# A Nanobody Against a GIY-YIG Domain, Worked Design by Design

The target is a bacterial GIY-YIG domain-containing protein: MWYVYVLISEMDGRRYIGCSGDLQRRMREHEDGMVASTRARRPLKLIHTEQFGSRIDAMKREKFFKTGKGREFLKLSGF

The binder is a nanobody of 113 residues, and the starting design reads: EVQLVESGGGVVQPGGSLRLSCVASRINVSNNIMAWYRQTPGNQRDWLATILSNGLTKYADSVKGRFTVSRDNAKNTVYLQMNSLRPEDTALYYCRDLLAQYWGQGTLVTVSS

Modelled complex:
């Protein structure tokens, strides 16, 4: 099972978008400061997830969220 | 189970103000990320405002400067102060717990002359 996830930083109020096959481990890595891109932005909170049966589909969705249209969709959804 | 109950909706003239309330049970609003949305007939729910657990707030461009989200931890309540209301603000207003993905039942706001 693969996940696309959206975190919100309580430091700066901005989102982070990622993809993982092991969501619990990945959330722990973010919390523990093991992810350089989010280390300085902690605390981070998980506010949205989407499940996929394949890594490829999850990666496509993550890529969409990082486009201008995807960012607008997330902004209008409150993410 | 978590329950969110919105109230304070009503009929108001353009330029008027309303304060909406969202009373929560089985969650602590001070430890959660709470948000307000609204929905007009035939459309998806639109995000309006968010208050983070540390008190940081975010607003949609359409309401920035007119709406203010706040909370009262002792009453376990989140507020939406709506000023300078316009006819296009007419909608069903919902609060939401973003972490637990719960929605309230909604409170209707009608802005008409």
């Amino acid at each position: 099972m693969w996940y696309v996830y959206v975190l919100i930083s309580e430091m700066d109020g901005r989102r982070y978008i990622g993809c993982s096959g092991d969501l619990q481990r990945r959330m722990r890595e973010h919390e523990d400061g093991m992810v350089a891109s989010t280390r300085a932005r902690r605390p981070l909170k998980l506010i949205h997830t989407e499940q996929f049966g394949s890594r490829i589909d999850a990666m496509k969705r993550e890529k969409f969220f990082k486009t201008g249209k995807g960012r607008e969709f997330l902004k209008l959804s409150g993410f | 189970e978590v329950q969110l109950v919105e109230s304070g909706g009503g009929v108001v003239q353009p330029g008027g103000s309303l304060r909406l309330s969202c009373v929560a049970s089985r969650i602590n609003v001070s430890n959660n990320i709470m948000a307000w949305y609204r929905q007009t007939p035939g459309n998806q729910r639109d995000w309006l405002a968010t208050i983070l657990s540390n008190g940081l707030t975010k607003y949609a461009d359409s309401v920035k400067g007119r709406f203010t989200v706040s909370r009262d931890n002792a009453k376990n309540t989140v507020y939406l102060q709506m000023n300078s209301l316009r006819p296009e603000d007419t909608a069903l207003y919902y609060c939401r717990d973003l972490l637990a993905q719960y929605w309230g039942q909604g409170t209707l706001v009608t802005v008409s002359s």

Numbering runs sequentially along each chain shown, so it need not match antibody numbering schemes. Every structure and every ranking here comes from computer prediction; none has been measured.

In the starting model, the nanobody sits across three parts of the target: a loop around Glu10, a strand holding Lys45, and the end of the chain around Lys75 to Gly78. On the nanobody side, Ile33 in CDR1 rests against the target's Lys45. In CDR2, Ser53 bonds to the target's Glu10 through both its backbone and its side chain, while the side chains of Asn54 and Lys58 hydrogen-bond to the backbone of the target's Glu10 and Gly13. The framework supplies the rest: Tyr37 and Trp47 meet the chain end, and Asp61 forms a salt bridge with the target's Lys75. The starting design is the first current lead.

## 1. Leu52 to Glu with Leu98 to Tyr

Problem: Leu52 in CDR2 and Leu98 in CDR3 both touch the target only lightly. What happens if the first becomes Glu and the second Tyr?

Solution: The design ranks far worse, and the current lead stays. Leu52 grazes the target's Ile8, Ser9, Glu10 and Gly13, and Leu98 grazes Ile47 and Gly78; with both mutations the model no longer settles on a reliable placement. A likely reason is that Glu52 brings negative charge close to the target's Glu10, though the pair cannot be separated here.

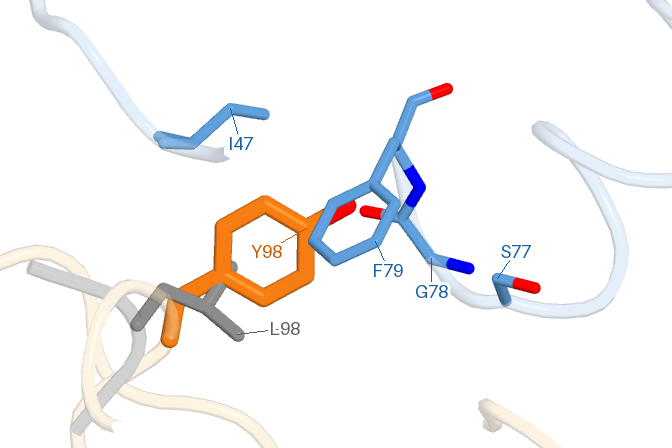
Close-up of Leu98 to Tyr laid onto the earlier design's pose, with the old side chain gray, the new one orange and the target's Ile47, Ser77, Gly78 and Phe79 blue. In every panel, a dashed line is a polar contact in that particular model; the description keeps to bonds found in a majority of the models.

## 2. Asn54 to His

Problem: Asn54 in CDR2 uses its side chain to hydrogen-bond to the backbone of the target's Glu10. Can His take over?

Solution: It ranks worse than the current lead, which is kept. The bond from Asn54 is not replaced by any contact the model can place with confidence. Perhaps the larger His ring does not fit where the compact Asn amide does.

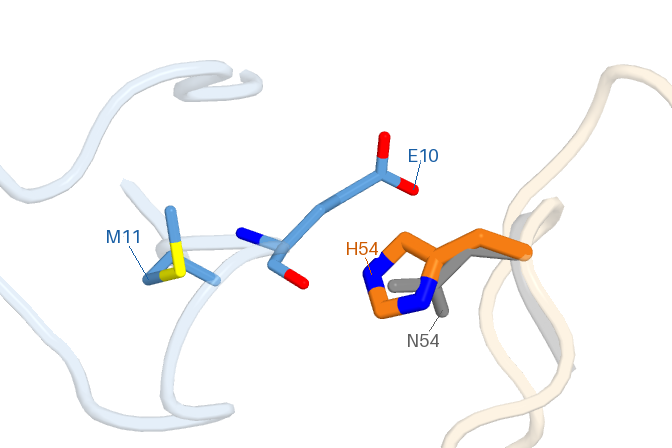
Close-up of Asn54 to His laid onto the earlier design's pose, with the target's Glu10 and Met11.

## 3. Leu52 to His with Leu99 to Met

Problem: Leu52 returns, this time as His, while Leu99 in CDR3 becomes Met. Does the pair help?

Solution: No; this design is predicted to bind far more weakly, so the current lead does not change. Leu52 has its light contacts around the target's Ile8 and Glu10, and Leu99 has similar ones with Lys45, Leu46 and Ile47. Neither replacement gains a dependable position. His is more polar than Leu, which may suit the neighborhood of Ile8 poorly, but Met is as greasy as Leu and its share in the result is unclear.

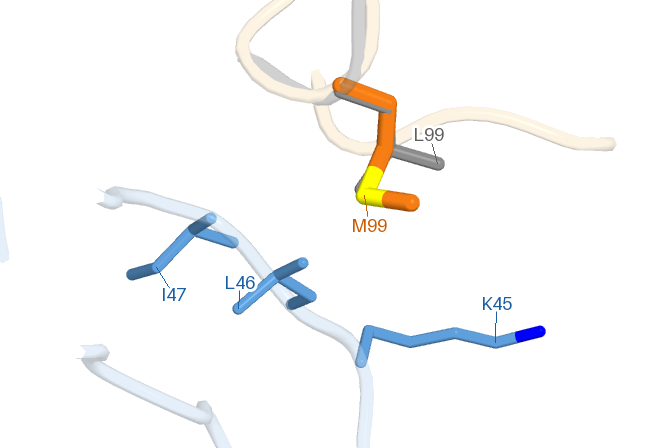
Close-up of Leu99 to Met laid onto the earlier design's pose, with the target's Lys45, Leu46 and Ile47.

## 4. Leu52 to Phe with Leu56 to Arg

Problem: Phe is a larger greasy side chain for position 52, and Arg56, also in CDR2, would bring positive charge near the target's Asp12. Do the two work together?

Solution: Against the current lead, the pair ranks far worse and is dropped. Leu56 starts with only slight contact to the target's Asp12 and Gly13, and the model finds no trustworthy arrangement for either new side chain. The contacts do not explain this, since both mutations look chemically reasonable.

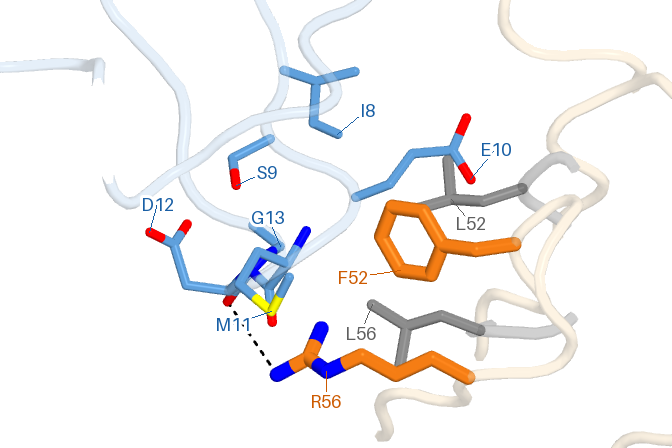
Close-up of Leu52 to Phe and Leu56 to Arg, with the target's Ile8, Ser9, Glu10, Met11, Asp12 and Gly13.

## 5. Leu52 to Asn with Leu56 to Tyr

Problem: The same two CDR2 positions now receive Asn at 52 and Tyr at 56. Is a polar and aromatic pair any different?

Solution: The prediction is again far weaker binding, and the current lead stands. The light touches of Leu52 on the target's Ile8 to Glu10 stretch, and of Leu56 on Asp12 and Gly13, give way to an unsettled interface. Asn is smaller and more polar than Leu, so it probably offers Ile8 less; the effect of Tyr56 cannot be read separately.

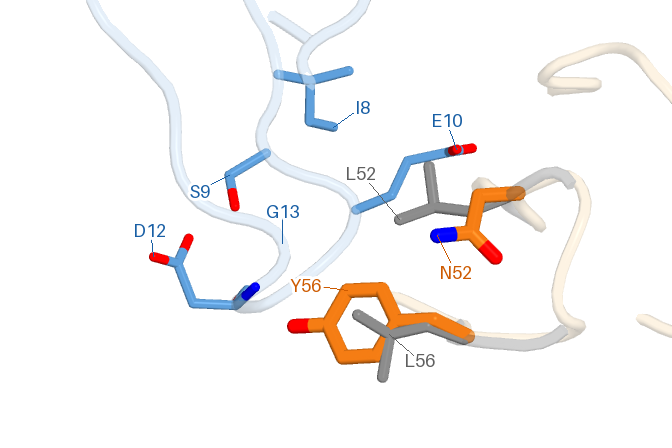
Close-up of Leu52 to Asn and Leu56 to Tyr laid onto the earlier design's pose, with the target's Ile8, Ser9, Glu10, Asp12 and Gly13.

## 6. Ile33 to Leu, Leu52 to Phe, Leu98 to Met and Leu99 to Gln

Problem: Four mutations arrive at once, one in CDR1, one in CDR2 and two in CDR3. Can they improve the interface as a set?

Solution: They can: the design ranks better and becomes the current lead, carrying all four mutations. Leu33 now reaches the target's Ile8 and Glu10 as well as Lys45. Phe52 lies firmly against Ile8, Glu10 and Gly13, Met98 against Phe79, and Gln99 against Lys45, where the earlier residues made slight contact at most. The backbone bond from Ser53 to Glu10 disappears. Fuller greasy contact plausibly outweighs that loss, but no single mutation earns the credit.

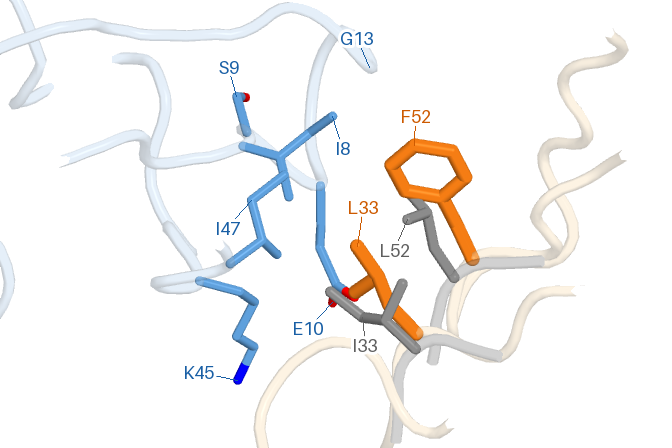
Close-up of Ile33 to Leu and Leu52 to Phe, with the target's Ile8, Ser9, Glu10, Gly13, Lys45 and Ile47.

## 7. Leu56 to Arg

Problem: Arg56 is tried again, now alone on the new lead. Does the changed setting matter?

Solution: This design is predicted to bind more tightly, and it replaces the current lead. The Arg side chain hydrogen-bonds to the backbone of the target's Met11 and lies along Asp12 and Gly13, where Leu56 made only light contact. The backbone of Asn54 also gains a bond to Glu10, while Leu33 gives up its contact there. Arg's positive charge probably suits the target's Asp12. Since Arg56 fails beside Phe52 in design 4, its benefit seems to depend on the surrounding residues.

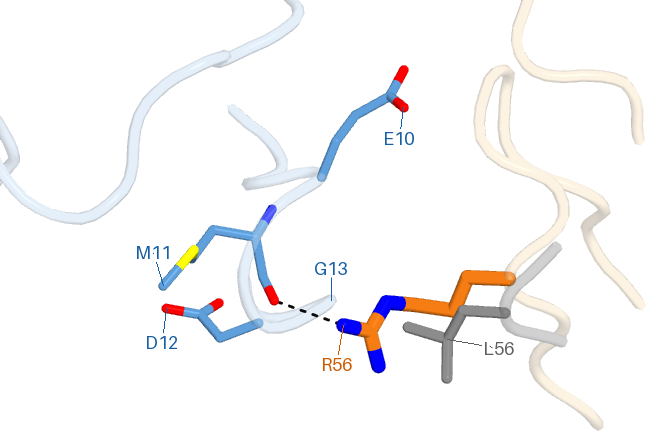
Close-up of Leu56 to Arg, with the target's Glu10, Met11, Asp12 and Gly13.

## 8. Ser53 to Tyr

Problem: Ser53 in CDR2 hydrogen-bonds to the target's Glu10 through its side chain. Would a large aromatic ring hold Glu10 better?

Solution: The design falls far behind the current lead, which remains. Tyr53 does cover Glu10 and bonds to it through its backbone, but the cost appears elsewhere: Leu33 loses its contacts with the target's Ile8 and Lys45, and Tyr37 no longer rests on Ser77. The likely culprit is size, with the bulky ring disturbing its neighbors' fit.

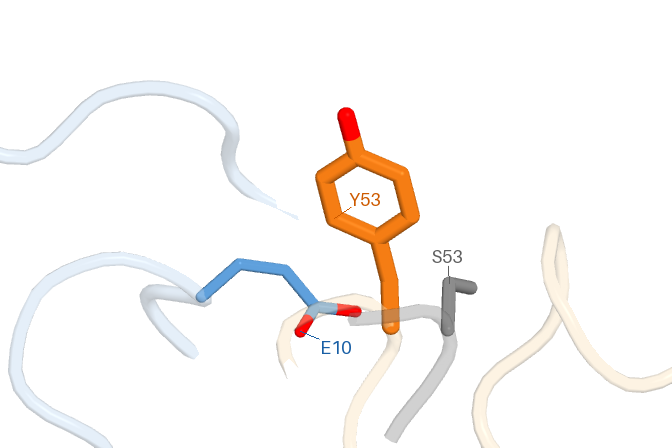
Close-up of Ser53 to Tyr, with the target's Glu10.

## 9. Phe52 to His with Gln99 to Tyr

Problem: Phe52 becomes His and Gln99 becomes Tyr. Can two different rings serve these places?

Solution: Predicted binding is far weaker, and the current lead holds. Phe52 has been covering the target's Ile8, Glu10 and Gly13, and Gln99 has been lying on Lys45; neither newcomer is placed with any certainty. His is smaller and more polar than Phe, which may leave Ile8 poorly covered, though Tyr99 could share the blame.

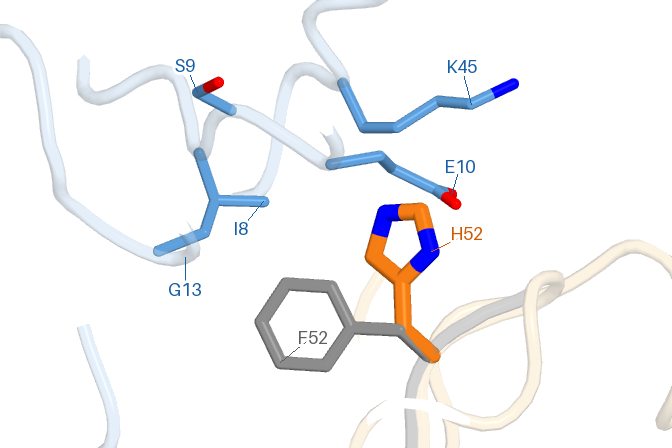
Close-up of Phe52 to His laid onto the earlier design's pose, with the target's Ile8, Ser9, Glu10, Gly13 and Lys45.

## 10. Leu33 to Thr

Problem: Leu33 in CDR1 rests on the target's Ile8 and Lys45. Is the smaller Thr enough?

Solution: It is not, by a wide margin: the design ranks far worse and the current lead is unchanged. Leu33's contacts are not replaced by anything the model can rely on. Because this mutation stands alone, the loss belongs to it, and Thr's smaller, more polar side chain is the probable reason.

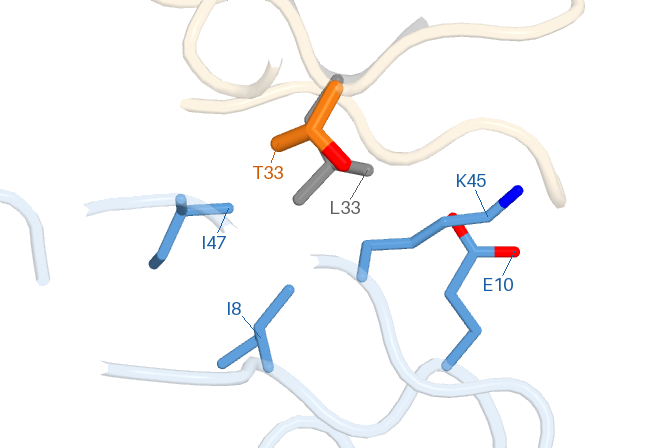
Close-up of Leu33 to Thr, with the target's Ile8, Glu10, Lys45 and Ile47.

## 11. Ser53 to Pro

Problem: Pro cannot offer the side-chain hydrogen bond that Ser53 gives to the target's Glu10. How much does that matter?

Solution: Hardly at all, it seems: the design ranks level with the current lead, which is retained. Pro53 rests against Glu10 instead of bonding to it. That contact may compensate for the missing bond.

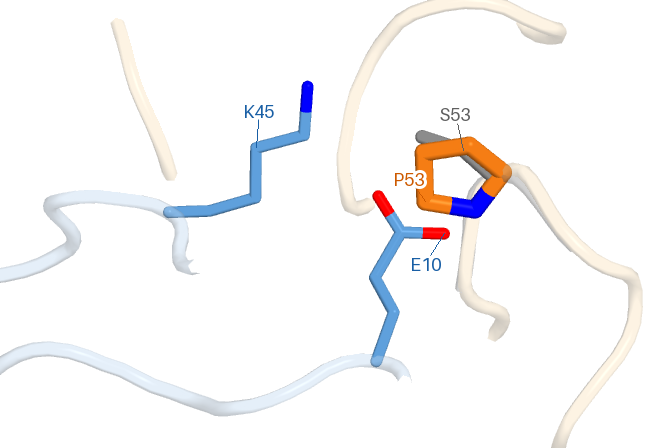
Close-up of Ser53 to Pro, with the target's Glu10 and Lys45.

## 12. Leu33 to Arg, Asn54 to Trp, Arg96 to Lys and Met98 to Ala

Problem: Four mutations span all three binding loops, including Arg96 in CDR3, which only brushes the target's Phe79. Does the interface tolerate them?

Solution: The set ranks far worse, leaving the current lead in place. It removes Leu33 from Ile8 and Lys45, Met98 from Phe79, and both of Asn54's bonds to Glu10, and no dependable interface forms in return. Arg33 would put positive charge near the target's Lys45, a probable handicap, but the four effects are tangled together.

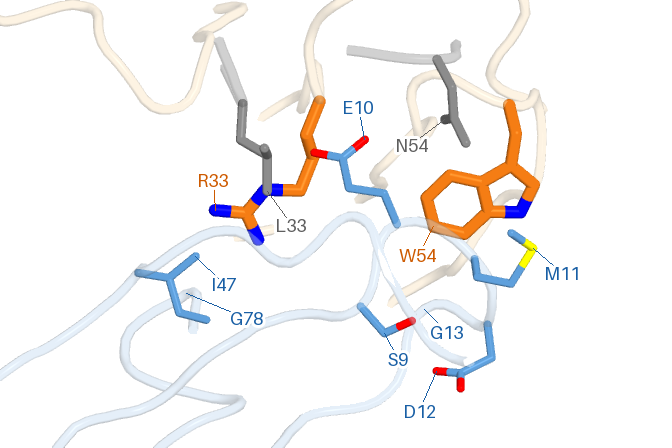
Close-up of Leu33 to Arg and Asn54 to Trp, with the target's Ser9, Glu10, Met11, Asp12, Gly13, Ile47 and Gly78.

## 13. Leu33 to Ile with Met98 to Ile

Problem: Both mutations keep a greasy side chain and alter its shape. Is greasiness alone sufficient?

Solution: Not in this pairing, which is predicted to bind far more weakly than the current lead. The contacts of Leu33 with the target's Ile8 and Lys45, and of Met98 with Phe79, are no longer modelled with confidence. Ile branches close to the backbone, unlike Leu or Met, so shape may be the issue; which position matters more is unknown.

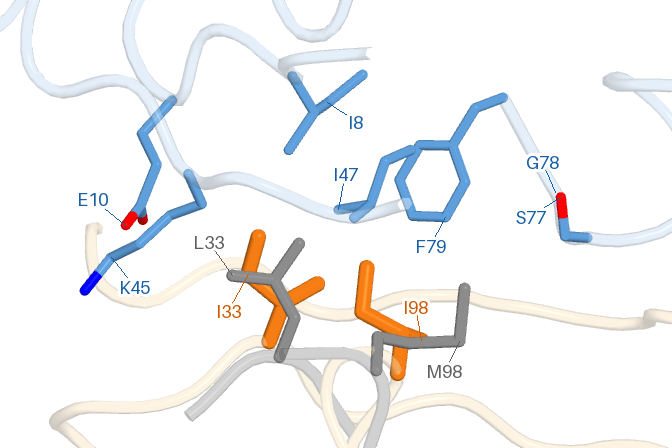
Close-up of Leu33 to Ile and Met98 to Ile, with the target's Ile8, Glu10, Lys45, Ile47, Ser77, Gly78 and Phe79.

## 14. Phe52 to Glu

Problem: Glu is tested at position 52 by itself, in place of Phe. Does it fare differently without a partner mutation?

Solution: It still ranks far worse, and the current lead survives. Phe52's broad contact with the target's Ile8, Glu10 and Gly13 has no confident substitute. Here the drop belongs to this one mutation, and negative charge beside the target's Glu10 is a reasonable explanation.

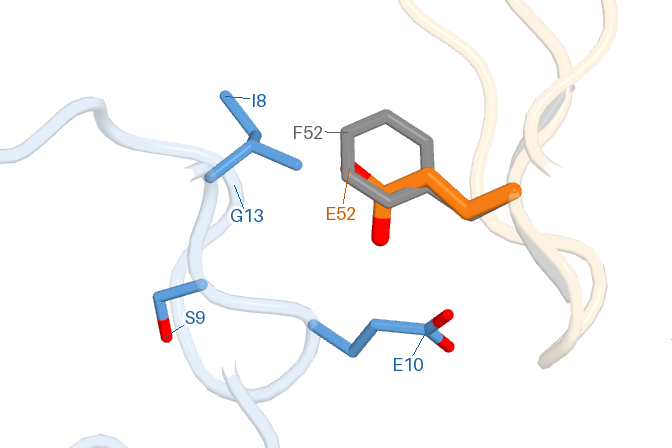
Close-up of Phe52 to Glu laid onto the earlier design's pose, with the target's Ile8, Ser9, Glu10 and Gly13.

## 15. Asn32 to His, Leu33 to Ile, Asn54 to Ser and Arg56 to Ile

Problem: Two CDR1 and two CDR2 residues change together. Asn32 has no steady contact with the target, but the other three do. What is the net effect?

Solution: The current lead stays well ahead, as this design ranks far worse. Ile33 keeps Lys45 and touches Glu10 but loses the target's Ile8. Ser54 only skims Glu10, and Ile56 gives up the bond to Met11 along with the contacts to Asp12 and Gly13. Ile has neither charge nor a hydrogen-bonding side chain, which probably hurts at 56, though the other mutations may contribute.

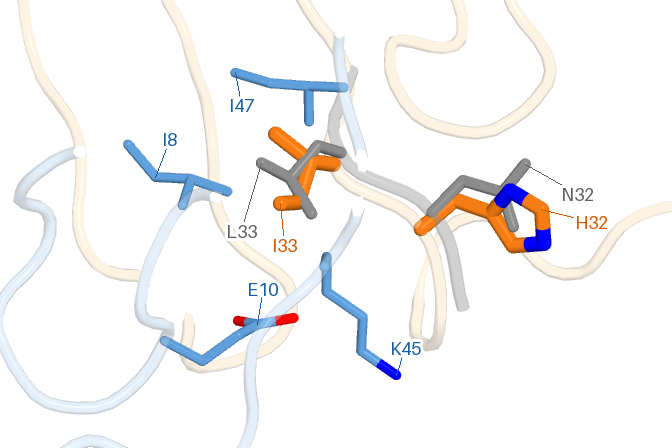
Close-up of Leu33 to Ile and Asn32 to His, with the target's Ile8, Glu10, Lys45 and Ile47.

## 16. Leu33 to Ile, Arg56 to Trp, Arg96 to Ser and Gln99 to Met

Problem: Can Trp replace Arg56 while positions 33, 96 and 99 also change?

Solution: Predicted binding drops sharply, so the current lead is kept. Arg56's bond to the target's Met11, Leu33's hold on Ile8 and Gln99's contact with Lys45 all lack a reliable successor. Trp56 has no positive charge to set against the target's Asp12, one possible cause among four mutations.

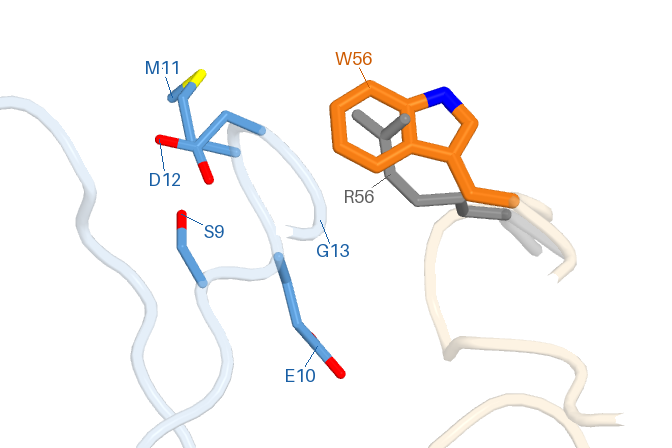
Close-up of Arg56 to Trp, with the target's Ser9, Glu10, Met11, Asp12 and Gly13.

## 17. Val29 to Ile with Asn32 to Asp

Problem: Neither of these CDR1 residues has steady contact with the target. Can changing them matter?

Solution: It does: the design ranks better and becomes the current lead with both mutations. Ile29 and Asp32 still make no steady contact themselves. Elsewhere, the backbone of Asn31 gains a bond to the target's Lys45, and the side chain of Gln99 gains one to the backbone of Leu46, while Asn54 loses its backbone bond to Glu10 but keeps its side-chain one. The effect may pass through the loop's shape; the contacts do not show how, or which mutation is responsible.

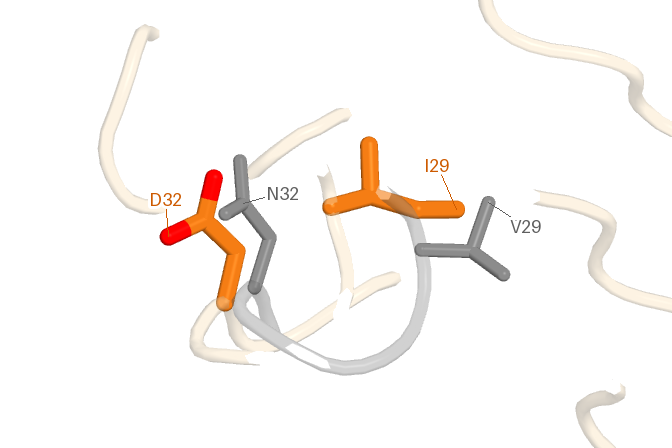
Close-up of Val29 to Ile and Asn32 to Asp, with no target residue close enough to be drawn.

## 18. Thr50 to Lys, Phe52 to Leu, Asn54 to Phe and Arg56 to Tyr

Problem: Four CDR2 positions change at once, among them Thr50, which lightly touches the target's Gly78. Can the loop be rebuilt this way?

Solution: The rebuilt loop ranks far worse than the current lead, which stays. Phe52's contacts, Asn54's side-chain bond to Glu10 and Arg56's bond to Met11 are all left without a confident replacement. Phe54 has no side-chain group able to hydrogen-bond, a likely part of the loss, but the mutations cannot be ranked against each other.

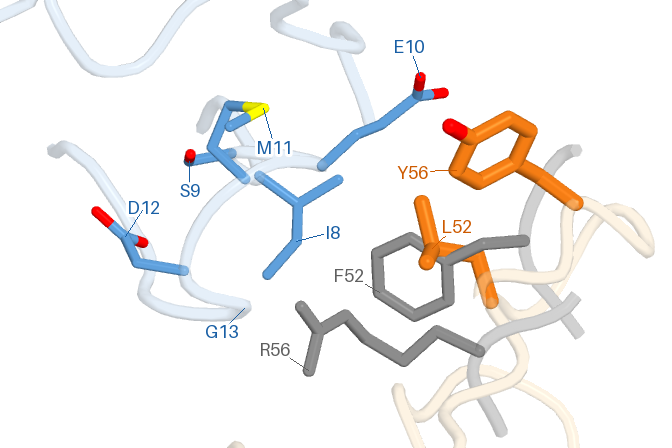
Close-up of Phe52 to Leu and Arg56 to Tyr, with the target's Ile8, Ser9, Glu10, Met11, Asp12 and Gly13.

## The best design and what this target wants

The best design is the one from design 17, which ranks far better than the start and has a confidently predicted interface: EVQLVESGGGVVQPGGSLRLSCVASRINISNDLMAWYRQTPGNQRDWLATIFSNGRTKYADSVKGRFTVSRDNAKNTVYLQMNSLRPEDTALYYCRDMQAQYWGQGTLVTVSS

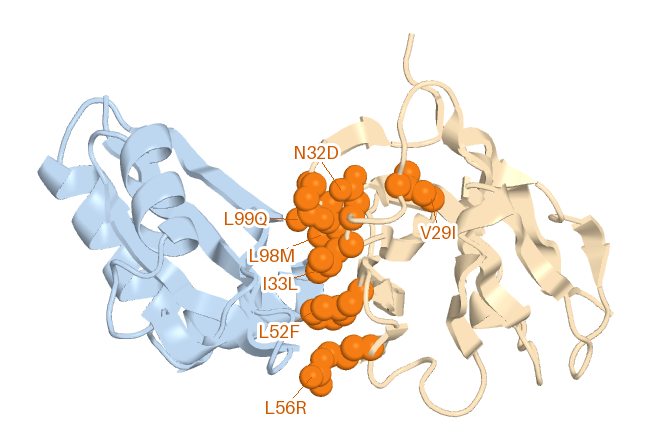
The whole final complex, with the target pale blue, the binder pale orange and the side chains that differ from the start shown as orange spheres.

The predictions favor a greasy center with polar and charged contacts around it. Position 33 wants Leu, which reaches the target's Ile8, Glu10 and Lys45; Thr fails there alone, and Arg and Ile fail in combinations. Position 52 wants Phe against Ile8, Glu10 and Gly13, provided its neighbors suit it. Glu is the clearest thing to avoid there, while His, Asn and a return to Leu appear only in losing groups.

Around the target's Glu10 loop, Asn54 is best kept for its side-chain bond, since His ranks worse alone and Ser, Trp and Phe fare badly in company. Position 53 accepts Ser or Pro but not bulky Tyr. Position 56 favors Arg, which bonds to the backbone of Met11 and lies beside Asp12; Ile, Trp and Tyr never succeed there, though always alongside other mutations.

In CDR3, Met98 meets the target's Ile47 and Phe79, and Gln99 meets Lys45 and the backbone of Leu46. The evidence for both is softer, because every change at these positions comes with others. The framework contacts of Tyr37, Trp47 and Asp61, and the bond from Lys58 in CDR2, are never altered, so keeping them is the cautious choice rather than a tested one. Finally, design 17 suggests that residues out of the target's reach can still matter, so CDR1 deserves attention beyond the residues that touch.